The target is a DUF1579 domain-containing protein from Verrucomicrobiota.

Target sequence: MKKILTIFAVLNLAIIPQSQASLADKIAEAEAEWIVGIWEGDIDGNKVILTYWWAIKDHVLASHFKSNDTETYSLISLNAETDEVEQTGYDNKGRKQTGSWGPKDDMPMLTLTRKDDSGNTNSMGVAFRRIDQNNIELQIYRVDADGTVADFSEFSMEMKRAKGKKI

Starting nanobody (VHH), numbered sequentially along the chain: EVQLVESGGGVVQPGGSLRLSCAASGSTFSNSLMAWYRQAPGKQRELVALINFLENTISADSVKGRFTISRVNAKDTVYLQMNSLRPEDTALYYCYMLSLDPSSAADYWGQGTLVTVSS

Backbone model:
């Protein structure tokens, strides 16, 4: 009786609002809020930095990838018409990069895509495995032209949360 | 099956330049990560530079500003332009390909090309 009344009271008090899902809601549903911050990693002795932050609270996440040669800035947003989390960015030579976010098992995964000069779609998946609060593993997956993700990653690297840095 | 054929190695004096080439036979080059590795005698193999299908690059700190990796997809070829060469750059240089095309194996290694920098 008491638990049933409590459930009823909560439902009635909430008066289920018809609100549009935000990017923050999608990230929370995926339990991926930990992605925000500064991540430092290493590719065979070569430092890389990947940073995620809110450019517009709850609606637009920004990212910055930096190596000694390469720099890319991207924006991430929810496309309300398709319900897809989309990413668009530009590198340090002005070249456009596009991708989308989705799950690979329990990991958030970015699929980057580009058409080549023959019109073929080239794709790569970047999945984020949380090890703990301060440690993640990036995993690179093959993705076919139909969007099917391979079962096993081809390459991985660990990244560690950095302190105090801002873009 | 992909085969990687390196060329352009040789003997050069300190301060000189060389351009390494790696031609990939078979399909899939445009959807790949390409890299140059090197191994000096008695040392571990190390990454020199890599380039992905988006043409973004990473170079080792020891070669930054001196070596430039590039690719020409129409020729199925990756290059390493090596300037201001030093004796410590002496090594066997290997081409590496990570194919992201599901129709081929994941990775491939070339046989290597020797670069010798001596006065």
């Amino acid at each position: 009786m008491k638990k049933i009344l409590t459930i009823f009271a909560v439902l009635n008090l909430a008066i289920i609002p018809q609100s549009q899902a935000s990017l923050a809601d999608k990230i929370a549903e995926a339990e991926a809020e930990w992605i925000v911050g500064i991540w430092e990693g290493d590719i065979d002795g070569n430092k890389v930095i990947l940073t995620y932050w809110w450019a517009i609270k709850d609606h637009v996440l920004a990212s910055h990838f930096k190596s000694n040669d390469t720099e890319t800035y991207s924006l991430i947003s929810l496309n309300a018409e398709t319900d897809e989390v989309e990413q668009t960015g530009y590198d340090n030579k002005g070249r456009k990069q596009t991708g989308s976010w989705g799950p690979k098992d329990d990991m958030p995964m970015l699929t980057l895509t580009r058409k080549d000069d023959s019109g073929n779609t080239n794709s790569m998946g970047v999945a984020f495995r949380r090890i703990d609060q301060n440690n993640i593993e990036l995993q690179i997956y093959r993705v076919d032209a139909d969007g099917t993700v391979a079962d096993f990653s081809e390459f991985s690297m660990e990244m560690k949360r950095a302190k105090g840095k801002k873009i | 099956e992909v085969q990687l054929v390196e060329s352009g190695g040789g003997v050069v004096q300190p301060g000189g330049s060389l351009r390494l080439s790696c031609a990939a036979s078979g399909s899939t080059f445009s959807n790949s990560l390409m890299a140059w590795y090197r191994q000096a005698p008695g040392k571990q193999r190390e990454l020199v530079a890599l380039i992905n299908f988006l043409e973004n690059t990473i170079s080792a700190d020891s070669v930054k500003g001196r070596f430039t990796i590039s690719r020409v997809n129409a020729k199925d070829t990756v290059y390493l332009q090596m300037n201001s060469l030093r004796p410590e750059d002496t090594a066997l240089y290997y081409c590496y390909m990570l194919s992201l095309d599901p129709s081929s194996a994941a990775d491939y290694w070339g046989q290597g090309t020797l670069v010798t920098v001596s006065s």

Every structure and binding effect described here is a computer prediction, not a measurement.

The first design makes the binder mutations E55Y, S59G, P102S and A105I. In CDR2, E55 forms a salt bridge with target R95, and S59 hydrogen-bonds to target N68 and D69. In CDR3, P102 contacts target R142 and D144, while A105 grazes R142. The design ranks far lower than the parent sequence. No reliable binding pose emerges, so the loss cannot be traced to one mutation.

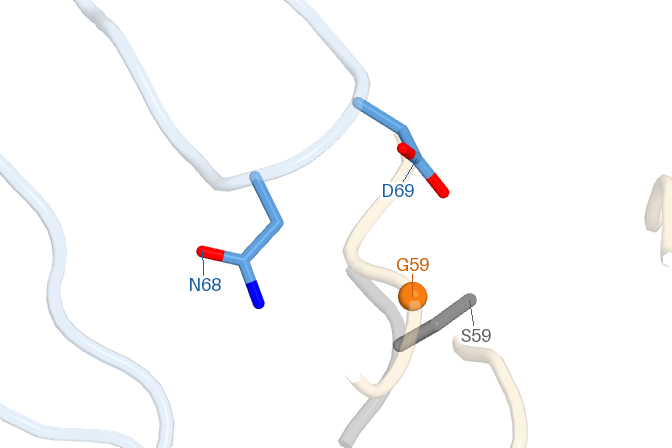
S59G near target N68 and D69, with the old side chain in gray, the new residue in orange and target residues in blue. Only one of the repeated predictions is pictured each time, with dashes for its possible hydrogen bonds; some don't hold up in repeat predictions, and the text doesn't count them.

Design 2 introduces N31K, D101Y and P102M. Binder N31 rests against target N122, and the backbones of D101 and P102 hydrogen-bond to target R142. These mutations are predicted to diminish binding sharply. The complex is too uncertain to inspect, though bulkier side chains might disturb how CDR3 presents its backbone.

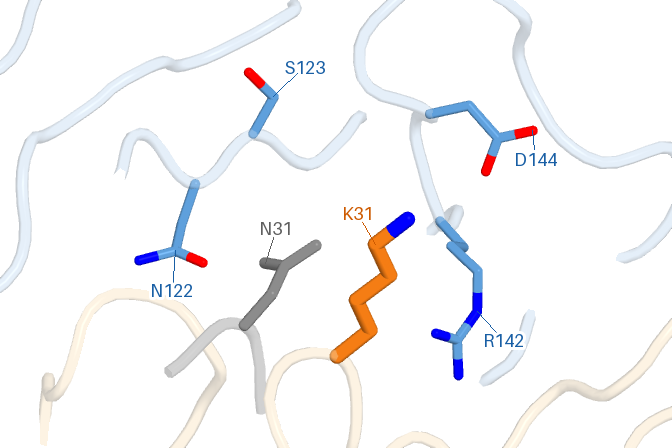
N31K, with target N122, S123, R142 and D144.

Design 3 stays within CDR2: E55D, T57Q and S59T. Binder E55 pairs with target R95, while T57 and S59 hydrogen-bond along target S67 to T70. It comes out far behind in the prediction, without a dependable pose. Charge and polarity are preserved, which suggests that side-chain length and shape matter here.

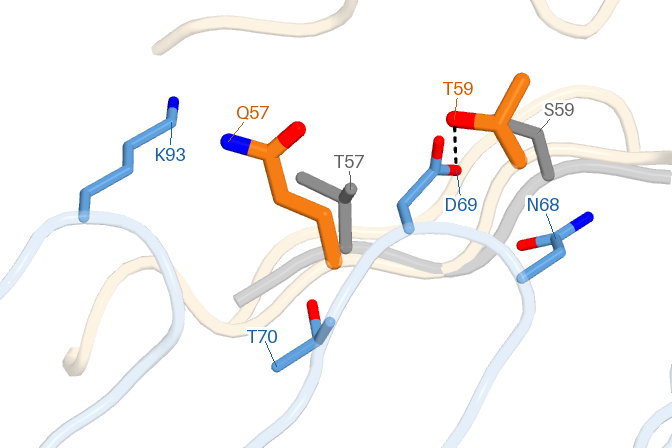
T57Q and S59T, with target N68, D69, T70 and K93.

Design 4 combines L50G, F53P, L100N and S104L. Binder F53 lies against target L112, R114 and N122 to M124. L100 also meets target M124, L50 brushes target I43, and the S104 backbone bonds to target R142. The result ranks much lower and cannot be placed reliably on the target. Removing three hydrophobic side chains and constraining CDR2 with proline are both plausible causes.

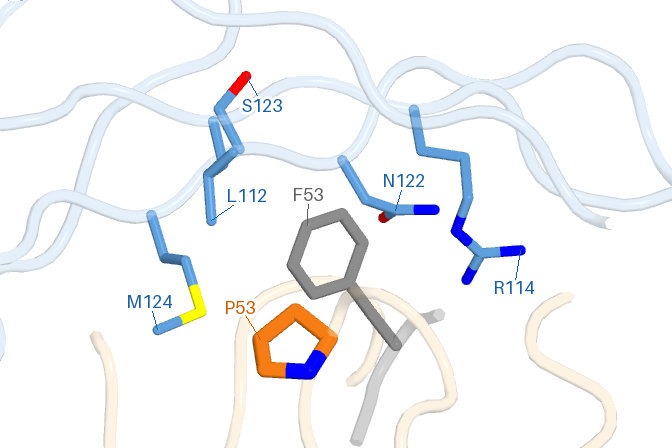
F53P, with target L112, R114, N122, S123 and M124.

Design 5 carries S30T, N56A and I58M. Binder S30 hydrogen-bonds to target D116 and N122, N56 does so to target D91 and Q97, and I58 sits against target N46 and S67. This design ranks lower. Binder M58 additionally reaches target I43, but T30 only leans on target D116, A56 makes little contact, and T57 loses target D69. The missing hydrogen bonds probably outweigh the added packing.

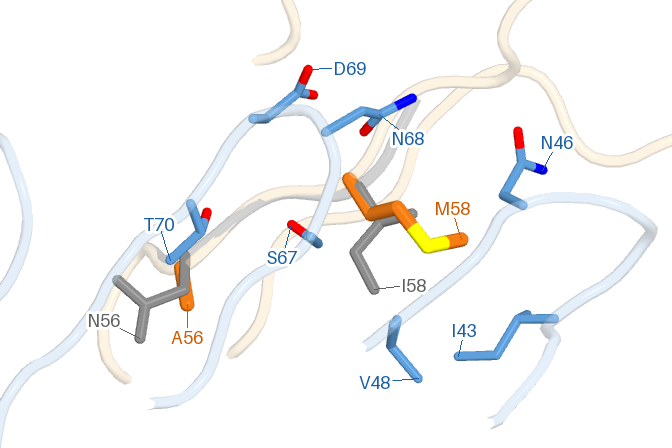
I58M and N56A, with target I43, N46, V48 and S67 to T70.

Design 6 makes N52D, T57S, A105D and D107V. Binder T57 bonds to target S67 and T70 through its backbone and to D69 through its side chain. A105 grazes target R142, and N52 and D107 have no stable partner. The design comes out ahead in the prediction. Binder S57 keeps those bonds and adds one to target T70, perhaps because its hydroxyl fits more freely without the methyl group. D52 and D105 touch the target only lightly, V107 has no lasting contact, and elsewhere some hydrogen bonds give way to packing. No single mutation can be credited, and all four enter the parent sequence.

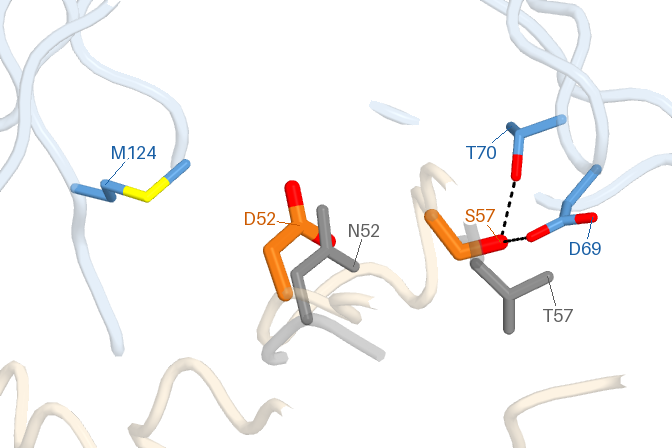
T57S and N52D, with target D69, T70 and M124.

Design 7 adds I58V, L98F and A106S. Binder I58 contacts target N46, V48 and S67, L98 meets target E154, and A106 now rests on target R142 and E154. Predicted binding is essentially unchanged, so the parent sequence stays. Binder F98 gains target R142 and S106 hydrogen-bonds to target E154, but V58 loses target V48 and S57 its bond to target D69. These changes may simply cancel.

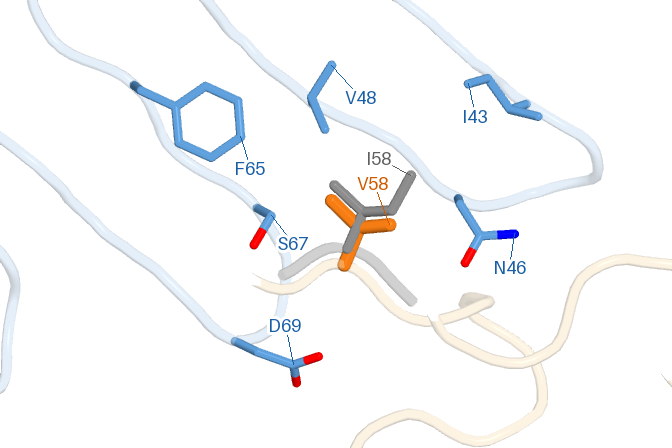
I58V, with target I43, N46, V48, F65, S67 and D69.

Design 8 alters CDR3 with P102W, S103F, A106E and V107Y. Binder P102 lies along target R142 to D144, and A106 against target R142 and E154, while S103 and V107 make little or no contact. The mutations are predicted to diminish binding. Binder W102 now meets target D144, T148 and A150, and neither F103 nor Y107 finds a partner. E106 brings a negative charge near target E154, so repulsion likely contributes.

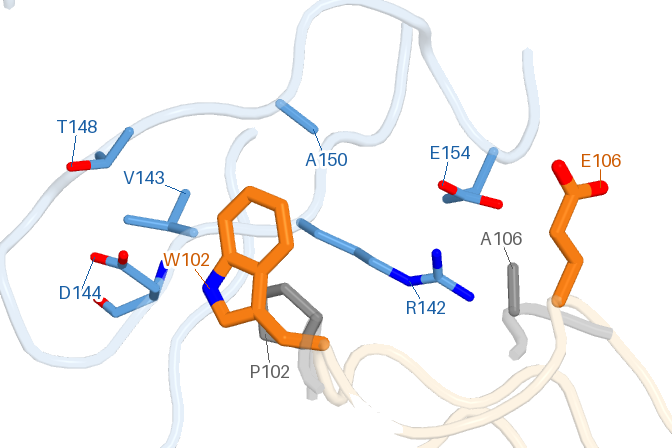
P102W and A106E, with target R142 to D144, T148, A150 and E154.

Design 9 brings L50T, L54R and A106P. Binder L54 nestles among target Q97, L112 and R114, A106 meets target R142 and E154, and L50 has no stable contact. It ranks far lower. The nanobody adopts a different pose, with R54 disengaged and P106 against target M124. Arginine is probably ill suited to a site beside target L112 and the positive R114, although the proline could also reshape CDR3.

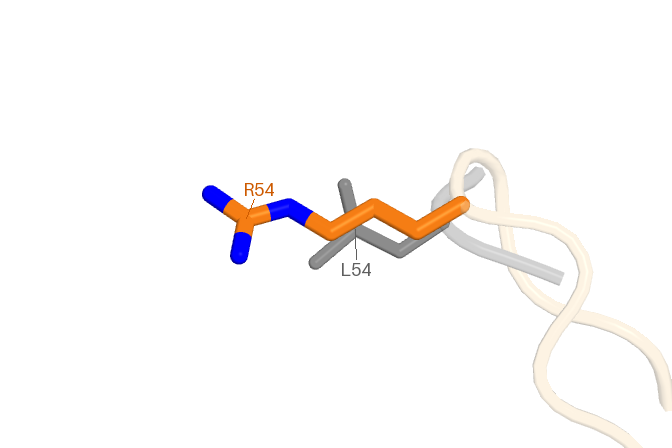
L54R, with the old binder laid onto the new pose and no target residue near enough to draw.

Design 10 contains E55G, I58V and S99D. Binder E55 forms its salt bridge with target R95, I58 contacts target N46, V48 and S67, and the S99 backbone bonds to target R142. Together they are predicted to boost binding. The backbones of G55 and D99 bond to target R95 and R142 respectively, V58 again loses target V48, and framework E46 gains target D44. The salt bridge therefore appears dispensable, and glycine may let CDR2 turn more easily, but the contacts do not clearly explain the gain. All three mutations join the parent sequence.

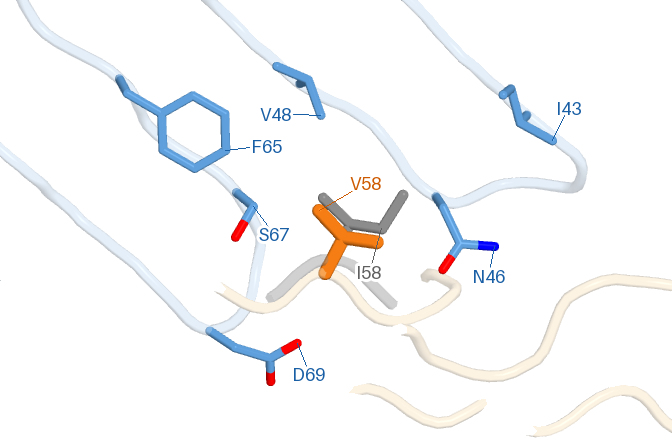
I58V among target I43, N46, V48, F65, S67 and D69.

Design 11 makes L33F, N56D and S104T. Binder N56 touches target T70 and hydrogen-bonds to target Q97, L33 skims target M124, and the S104 backbone bonds to target R142. The prediction puts it far behind, with no trustworthy pose. One possible reason is that aspartate lacks the amide's hydrogen-bond donor and places a negative charge near target D91.

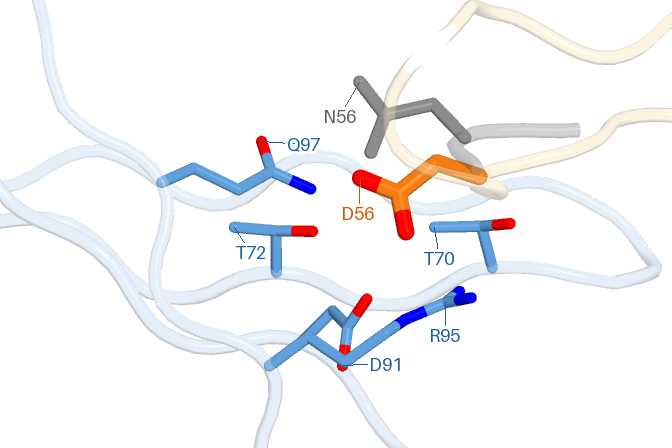
N56D laid onto the earlier design's pose, with target T70, T72, D91, R95 and Q97.

Design 12 combines N31Y, D52S, S57N and S104A. Binder N31 and D52 rest on target N122 and M124 respectively, S57 bonds to target S67 and T70, and S104 to target R142. It ranks much lower, and its placement is uncertain. As with glutamine in design 3, an amide at binder position 57 may be too large, but neither design isolates that effect.

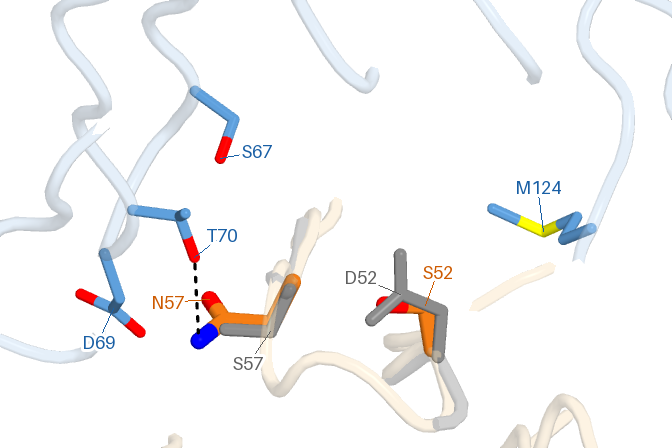
S57N and D52S, with target S67, D69, T70 and M124.

Design 13 introduces G55D, L98F and A106S. The binder's G55 backbone bonds to target R95, L98 meets target E154, and A106 meets target R142 and E154. It comes out behind in the prediction. Binder D55 forms salt bridges with target R95 and R114, and F98 and S106 repeat their design 7 contacts. However, framework E46 loses target D44, and L47 loses its backbone bonds to target D44 and N46. Since the CDR3 pair appeared in a neutral design, G55D is the likelier cause, possibly drawing the framework away.

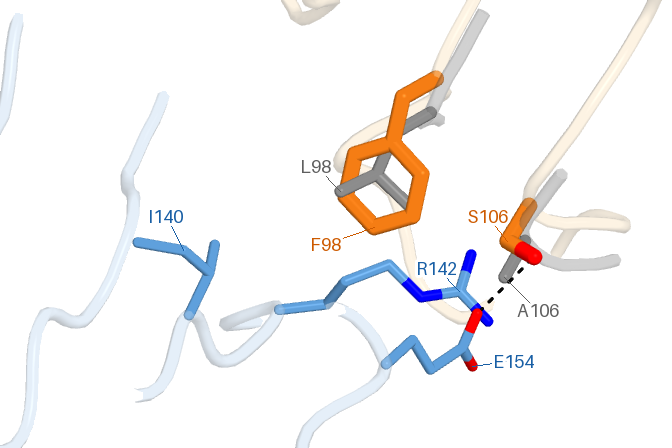
L98F and A106S, with target I140, R142 and E154.

Design 14 carries N31Y, L98I, L100N and P102Y. The old residues contact target N122, E154, M124 and R142 to D144, respectively. These mutations are predicted to diminish binding greatly. The pose shifts: binder Y31 moves to target R142, N100 joins I98 at target E154, and Y102 only grazes target D151 and F152. L100N also featured in design 4, suggesting that target M124 favors a hydrophobic partner at this position.

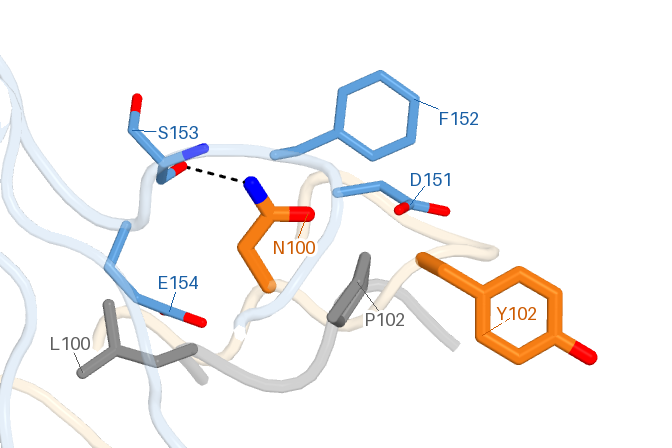
L100N and P102Y near target D151 to E154, with the old binder laid onto the new pose.

Design 15 makes D52L, S57D and A106V. Binder D52 touches target M124, S57 bonds to target S67 and T70, and A106 sits against target R142 and E154. It ranks far lower and yields no reliable complex. Repulsion between binder D57 and target D69 is a reasonable guess, though the other mutations may contribute.

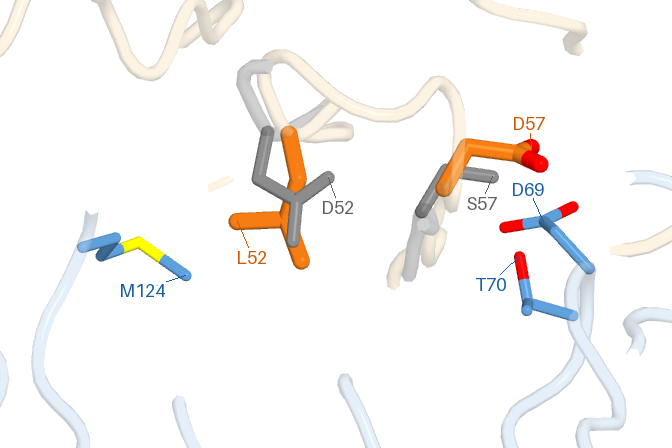
S57D and D52L laid onto the earlier design's pose, with target D69, T70 and M124.

The best overall is design 10, which carries N52D, E55G, T57S, I58V, S99D, A105D and D107V. It ranks far higher than the starting nanobody, and its interface is predicted with confidence.

Final sequence: EVQLVESGGGVVQPGGSLRLSCAASGSTFSNSLMAWYRQAPGKQRELVALIDFLGNSVSADSVKGRFTISRVNAKDTVYLQMNSLRPEDTALYYCYMLDLDPSSDAVYWGQGTLVTVSS

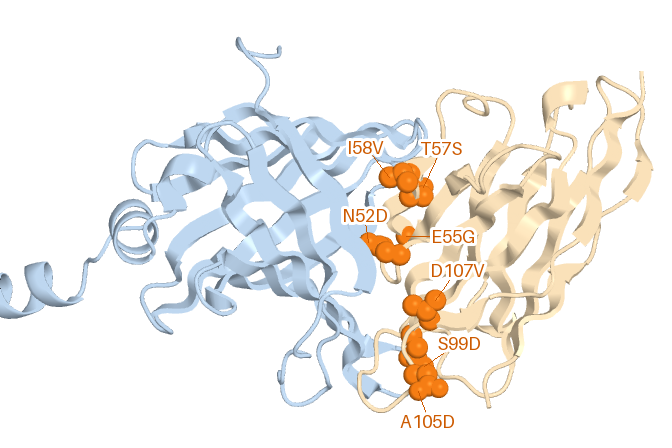
The final complex, with the target pale blue, the binder pale orange and side chains that differ from the start as orange spheres.

For this target, the predictions favor an interface centered on CDR2. Hydrophobic F53 and L54 cover the patch around target L112 and M124. Binder residues 56 to 59 follow target S67 to T70, and fare best with a neutral amide at 56, small hydroxyl side chains at 57 and 59, and valine or isoleucine at 58. Glycine appears sufficient at 55. Framework E46, L47, A60 and D61 hold target I43 to K47. In CDR3, the backbones of residues 99, 101 and 104 engage target R142, supported by leucines at 98 and 100, proline at 102 and a small residue at 106.

Because mutations always come in groups, the cautions are inferences. The predictions disfavor arginine at binder position 54, larger side chains at 57, replacement of F53, L100 or P102, and acidic residues at 56, 57 or 106, close to the target's own acids. They also suggest that a new salt bridge is a poor trade when it costs backbone hydrogen bonds elsewhere.